Engineer: An isoleucine on a beta strand lies in the middle of our site on TsaE, a bacterial protein involved in making the tRNA modification threonylcarbamoyladenosine.

The target sequence is: MKKLDVKHGAKRSPTAKKAGSRQERPTDSETTTHSEEATFELARAMARRFRGREVVLLSGELGAGKTIFAKGIAAGLGMKSCAQVCSPSFTIMNIYQARFPIFHFDLYRLEKSADILDLGWEDYLDRGVVIVEWGERIPFDLDAIRVDIKKGKGDERIIEVSMPKP

The starting minibinder, 75 residues long, is: MKEKNIKMRIAGFEPYDDEGLEQLVDLVKDFPKAGIEAIKQEIEVVKKDPEIDEEERKEYVEFLKKAIKRLEELL

This is the structural model for those sequences.
Amino acid sequence: MKKLDVKHGAKRSPTAKKAGSRQERPTDSETTTHSEEATFELARAMARRFRGREVVLLSGELGAGKTIFAKGIAAGLGMKSCAQVCSPSFTIMNIYQARFPIFHFDLYRLEKSADILDLGWEDYLDRGVVIVEWGERIPFDLDAIRVDIKKGKGDERIIEVSMPKP
Amino acid sequence: MKEKNIKMRIAGFEPYDDEGLEQLVDLVKDFPKAGIEAIKQEIEVVKKDPEIDEEERKEYVEFLKKAIKRLEELL
């Protein structure tokens, strides 16, 4: 490597954000799915790359597909009985064993920030993969994967994924 | 530090062997009262689940009871 990096005003090669080809691994993505199976498979593919300490915050209206996405994560982590994944809305937390432990929370019933803090869910952040439905209710910043699921037309779901910031 | 009264549910611990038992206990041992209550609730769910084969139901319930005993030793 020769020393010839010219310091110049055009610091920025412009078009690093053109989708479509080389090393296209954006930190944020948007995908439209047209079935529950497609939403499941998107989550499954994402979770295959997990290293065991990811935090996933799921947001979206009731019935948008948050629990389907959670099932996909469990499947991507090798849980054979991933059909047993269900919303923990009345239990508040479910614990599953896959390639890593999975701590699945649902904040739907918790309206106050103090109740969210009293769950002690942060004690699980270094113990496995944490999945939080209604994750927008967490009252502080987390270094987390954020998944927002919006209903589109018919069976469409518009799924935005934002990776943790460096 | 916090007193926790978390309801929780567990799944995915088959094949209900000693390794799975240790994993379950390790996952909930910091909150043994909540863990015991969650496991008791899972036993009640399992007793009513028509999709579970009777032999598997017995094996799972025995597994869960062992976990309760281990957690009770932490109280």

Analyst: Every structure and every effect on binding here comes from computational prediction, with nothing measured. The starting design has no reliable placement on the target.

Engineer: The first round is Arg9Gly, in the binder's strand. What happens?

Analyst: Predicted affinity rises, and this becomes the working design. The binder now takes up a defined position, with Gly9 making backbone-to-backbone hydrogen bonds to target Met93 and Ile95, and its backbone also bonding to target Asn94. That pattern suggests strands pairing edge to edge. Glycine is usually a poor strand former, so the likely benefit is room: without the long arginine side chain, the backbones can approach each other.

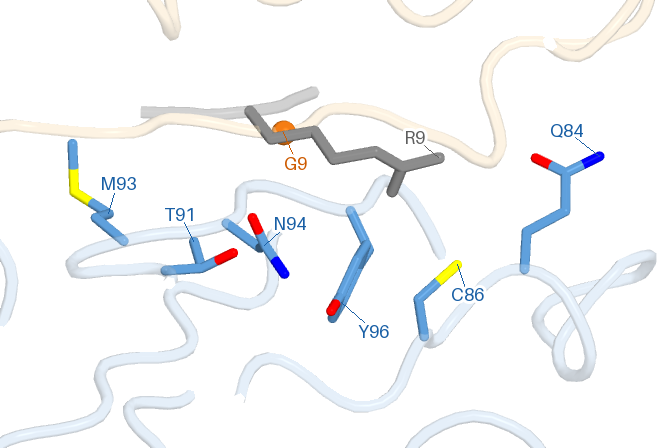
Arg9Gly, with the old side chain in gray, the new residue in orange and target residues in blue, including Met93, Asn94 and Tyr96. Each close-up shows one of several predicted models, with close polar atoms joined by dashes; the text counts only contacts that most of the models share.

Engineer: What about Met1Arg, at the binder's N terminus?

Analyst: Predicted affinity holds about level, so Met1 stays. Methionine rests against target Asp118 and Leu119, whereas arginine only grazes Asp118 and forms no salt bridge despite the opposite charges. Elsewhere, binder Glu14 loses its contact with target Lys80. These contacts seem to matter little at this stage.

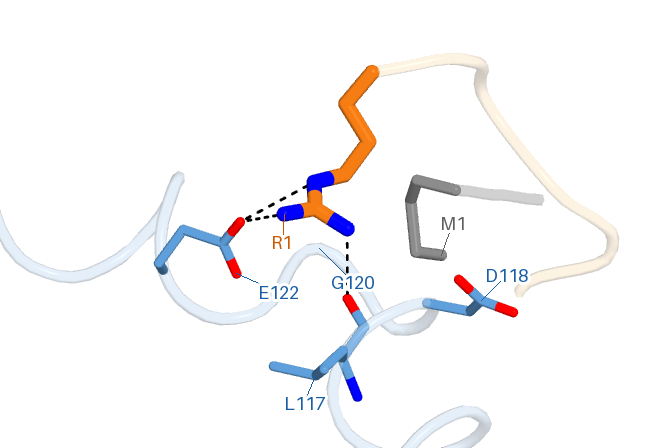
Met1Arg near target Leu117, Asp118 and Glu122, with the old binder laid onto the new pose.

Engineer: And Lys7Glu, in the loop leading into the binder's strand?

Analyst: There is no real predicted change, and the working design keeps lysine. Both residues lie against target Thr91 and share a backbone hydrogen bond with target Met93. Glutamate adds a backbone bond to target Ile92, to no evident benefit. These bonds don't involve the side chain, which may be why this design tolerates the charge reversal.

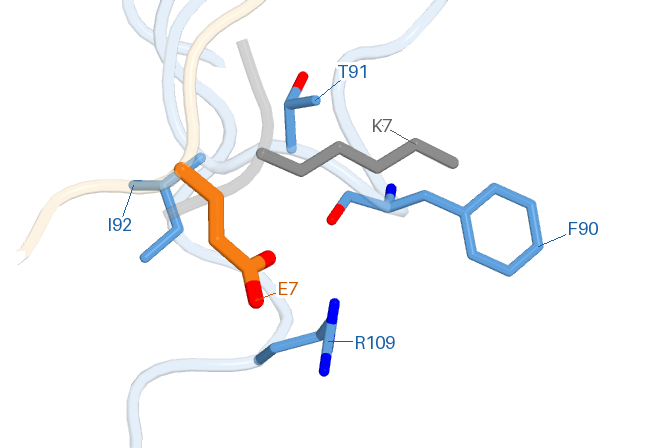
Lys7Glu beside target Phe90, Thr91, Ile92 and Arg109.

Engineer: Back in the binder's strand, what does Gly9Tyr do?

Analyst: It brings a large predicted loss, so glycine stays. Where Gly9 bonds to target Met93, Asn94 and Ile95, the tyrosine variant has no dependable placement at all. Arginine and tyrosine differ in chemistry but are both big, so I infer that this position has too little space for a bulky side chain.

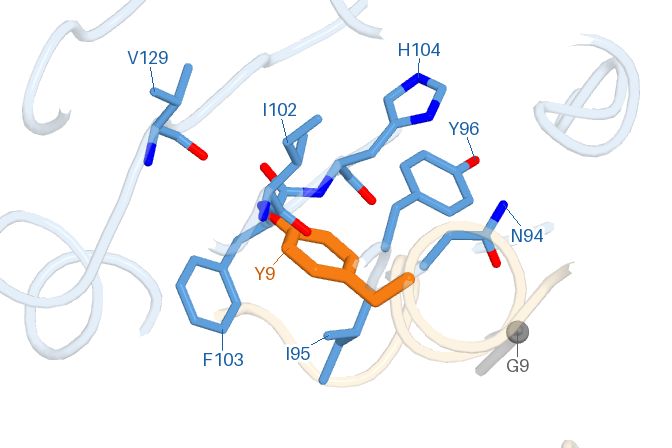
Gly9Tyr laid onto the earlier design's pose, with target residues including Asn94, Ile95, Tyr96 and Phe103.

Engineer: How does Phe13Tyr fare, in the binder loop after that strand?

Analyst: Predicted affinity falls, and the swap is dropped. Phe13 sits against target Gln97, but with tyrosine the binder's position becomes uncertain. The only addition is a hydroxyl, which may lack room or a hydrogen-bonding partner there.

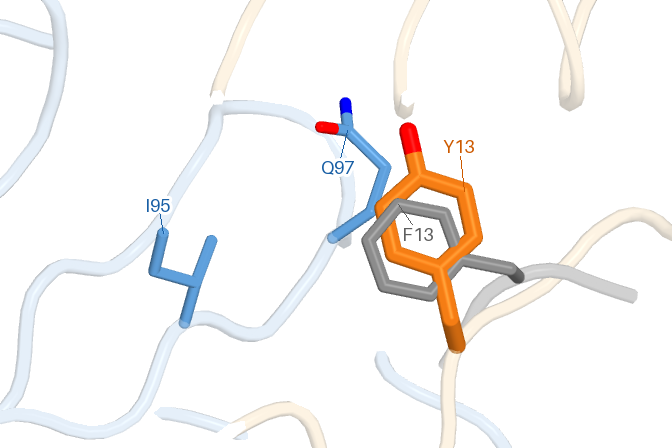
Phe13Tyr with target Ile95 and Gln97.

Engineer: What comes of Ile6Met, in the binder's opening loop?

Analyst: A predicted gain, and it joins Gly9 in the working design. Ile6 has no consistent contact with the target, while methionine brushes target Ile92 and Leu119. Its longer, unbranched side chain may reach those hydrophobic residues more easily, though such light contact is at best a partial explanation.

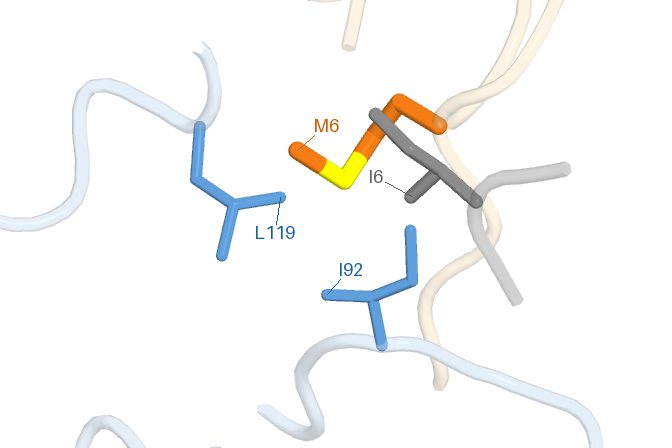
Ile6Met with target Ile92 and Leu119.

Engineer: The next round is Glu14Leu, beside binder Phe13. What is the result?

Analyst: Predicted affinity falls sharply, so Glu14 is retained. Glutamate lies against target Lys80, and with leucine the complex has no trustworthy arrangement. An acid suits a lysine neighbor, but that contact also disappears with Met1Arg at no apparent cost. The loop may instead need a polar residue for its shape or its exposure to water.

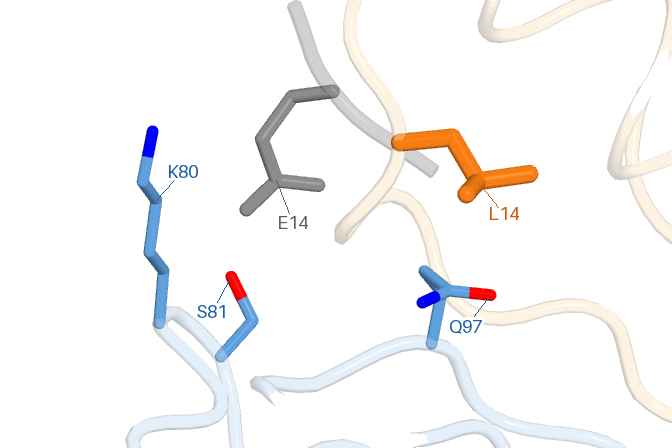
Glu14Leu laid onto the earlier design's pose, near target Lys80, Ser81 and Gln97.

Engineer: And Phe13Val, in the same loop?

Analyst: That is a large predicted loss, and Phe13 stays. The ring that meets target Gln97 is gone, and the binder no longer settles convincingly. Valine is hydrophobic too, but short and branched. Taken with the tyrosine result, this suggests a preference for a broad, flat ring without a polar tip.

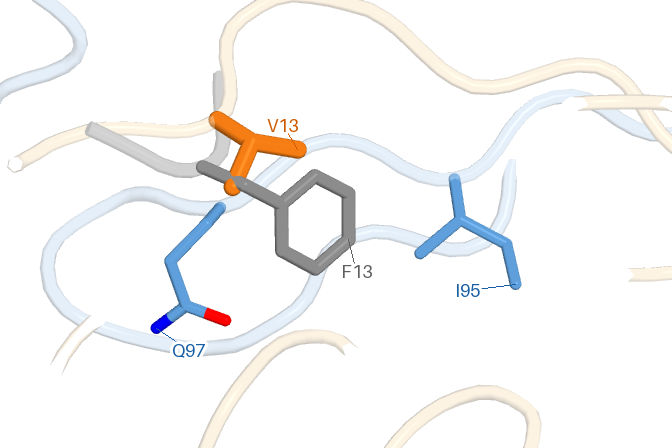
Phe13Val with target Ile95 and Gln97.

Engineer: What does Lys7Glu do now that the binder carries Met6?

Analyst: This time predicted affinity falls, so lysine remains. Either residue makes backbone hydrogen bonds with target Ile92 and Met93, so the contacts don't explain the loss. The working design differs from the earlier round only at neighboring position 6, a reminder that a neutral swap may not stay neutral when its surroundings change.

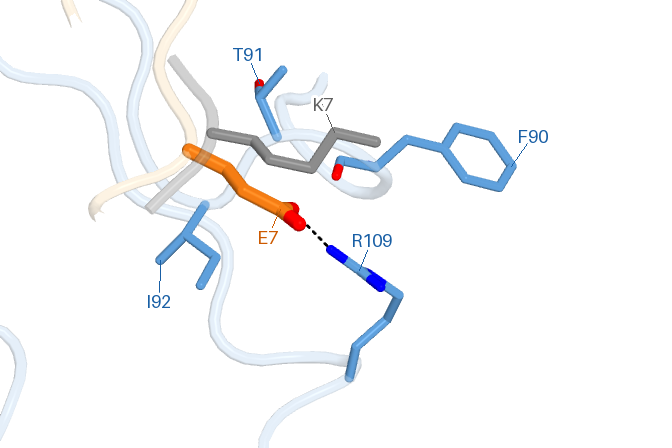
Lys7Glu with target Phe90, Thr91, Ile92 and Arg109.

Engineer: How about Glu14Ile, back in the loop after the strand?

Analyst: The predicted loss is large, and the swap is discarded. Glutamate's contact with target Lys80 gives way to a binder that can't be placed with any certainty. Leucine and isoleucine branch differently yet fare alike, which points to the trade of a charged side chain for a greasy one as the likely problem.

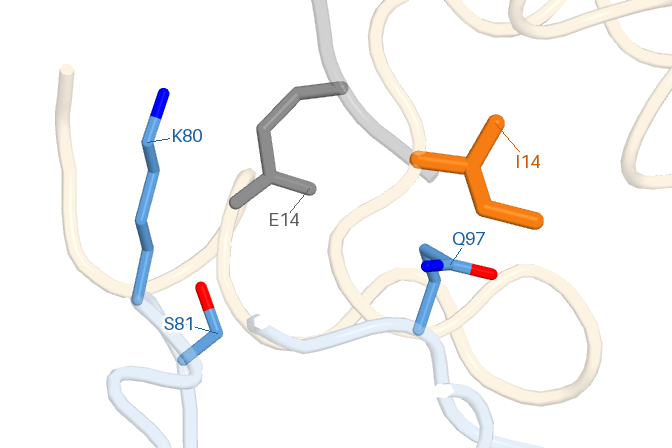
Glu14Ile laid onto the earlier design's pose, near target Lys80, Ser81 and Gln97.

Engineer: What happens with Met1Tyr at the binder's tip?

Analyst: Predicted affinity is essentially unchanged, and methionine is kept. In this working design Met1 touches target Leu119, while tyrosine spreads across target Ile92, Leu110, Asp115 and Leu119. Meanwhile, binder Lys7 loses its backbone bond to target Ile92. Those effects might cancel, but arginine is neutral here too, so the terminus may simply be permissive.

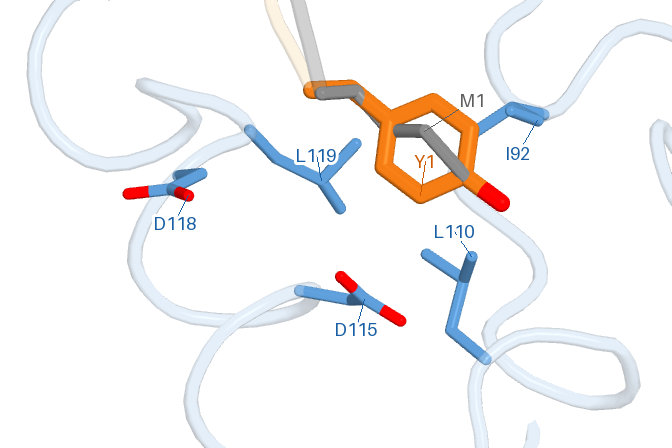
Met1Tyr among target Ile92, Leu110, Asp115, Asp118 and Leu119.

Engineer: And Glu42Gln, in the binder's second helix?

Analyst: Predicted affinity rises, so Gln42 is carried forward. Glutamate only skims target Gln84, whereas glutamine forms a hydrogen bond with it. The side chains are nearly the same size, but an amide can donate hydrogen bonds as well as accept them, which plausibly makes it the better partner here.

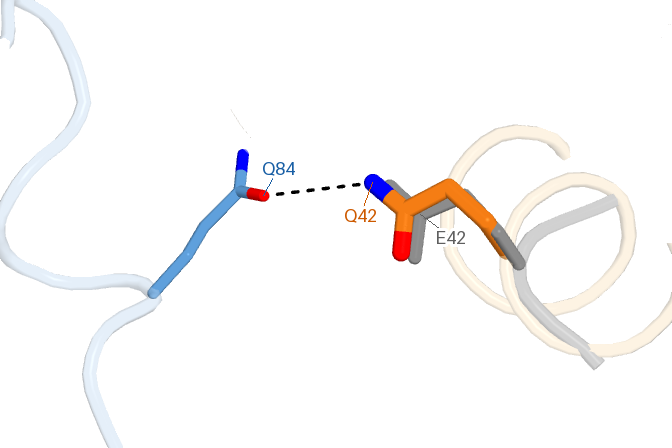
Glu42Gln with target Gln84.

Engineer: What does Leu27Phe do in the binder's first helix?

Analyst: It gives a large predicted loss, and leucine stays. Leu27 nestles against a hydrophobic patch of target Ile95, Pro101 and Phe103. Phenylalanine meets the same patch and adds a backbone hydrogen bond to target Tyr124, but binder Asp30 loses its salt bridge with target Arg127. The bigger ring may displace the helix from a spot that leucine already fills well.

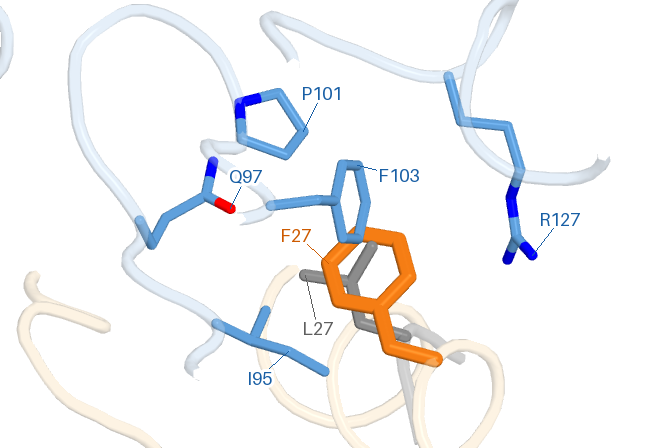
Leu27Phe with target Ile95, Gln97, Pro101, Phe103 and Arg127.

Engineer: How does Asp30Lys turn out, in the loop after that helix?

Analyst: It is a predicted gain and enters the working design. Aspartate forms a salt bridge with target Arg127, while lysine lies along target Asp123 and forms one there instead. Binder Gln23 also gains a hydrogen bond to target Gln97. The target offers both charges in this area, and reaching the acid may seat the helix better, though the effects of the new contacts can't be separated.

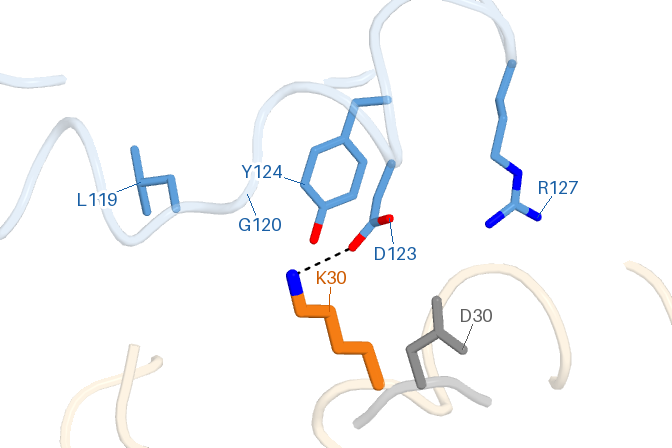
Asp30Lys with target residues including Asp123, Tyr124 and Arg127.

Engineer: And Ala11Ile, in the binder's strand?

Analyst: Predicted affinity falls steeply, so alanine is kept. Ala11 fits against target Gln84 and Tyr96 and pairs its backbone with target Ile95 and Gln97. Isoleucine keeps the packing and the Ile95 bond but loses the backbone bond to Gln97. The hydrogen bonds from binder Gln23 to target Gln97 and from binder Gln42 to target Gln84 vanish too. Isoleucine generally suits strands, but here its bulk probably wedges the surfaces apart.

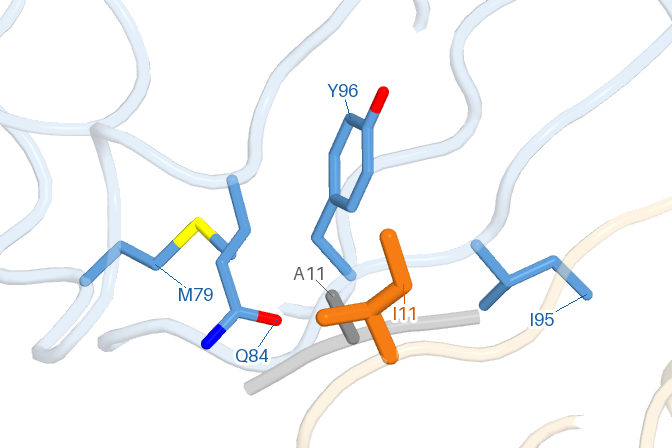
Ala11Ile with target Met79, Gln84, Ile95 and Tyr96.

Engineer: Which design comes out best overall?

Analyst: The one combining Ile6Met, Arg9Gly, Asp30Lys and Glu42Gln. It shows a large predicted gain over the start, and its interface is modelled with confidence.

Its sequence is: MKEKNMKMGIAGFEPYDDEGLEQLVDLVKKFPKAGIEAIKQQIEVVKKDPEIDEEERKEYVEFLKKAIKRLEELL

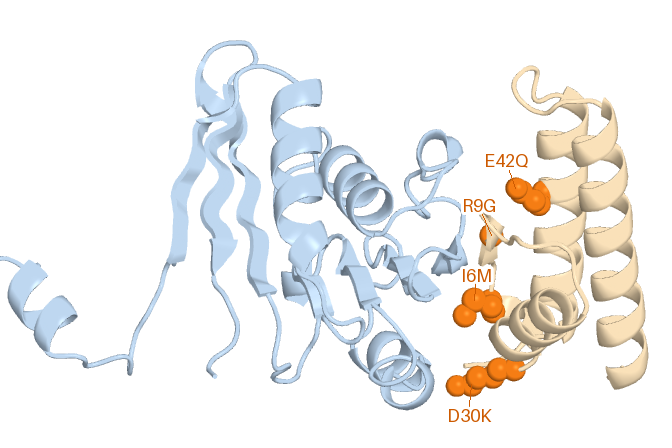
The whole final complex, with the target in pale blue, the binder in pale orange and the side chains that differ from the start as orange spheres.

Engineer: So what does this target want from a binder?

Analyst: The predictions favor backbone pairing along target Ile92 to Gln97, supplied by binder Lys7, Gly9 and Ala11, with binder Met8 resting on target Met93. That pairing appears to need small residues at binder positions 9 and 11. Around it, they favor well-fitted hydrophobic side chains: binder Phe13 against target Ile95, Tyr96 and Gln97, and binder Leu27 against target Ile95, Pro101 and Phe103.

Polar partners complete the interface, with binder Gln42 and Gln23 bonding to target Gln84 and Gln97 respectively, binder Lys30 pairing with target Asp123, and binder Asp26 with target Arg127. Methionine is preferred to isoleucine at binder position 6, though it has no clear contact in the final complex, and position 1 tolerates varied side chains.

On the binder, the predictions argue against bulk at 9 or 11, tyrosine or valine at 13, leucine or isoleucine in place of Glu14, phenylalanine at 27, and glutamate at 7 once Met6 is present. Above all, they favor side chains that leave the backbones room to meet.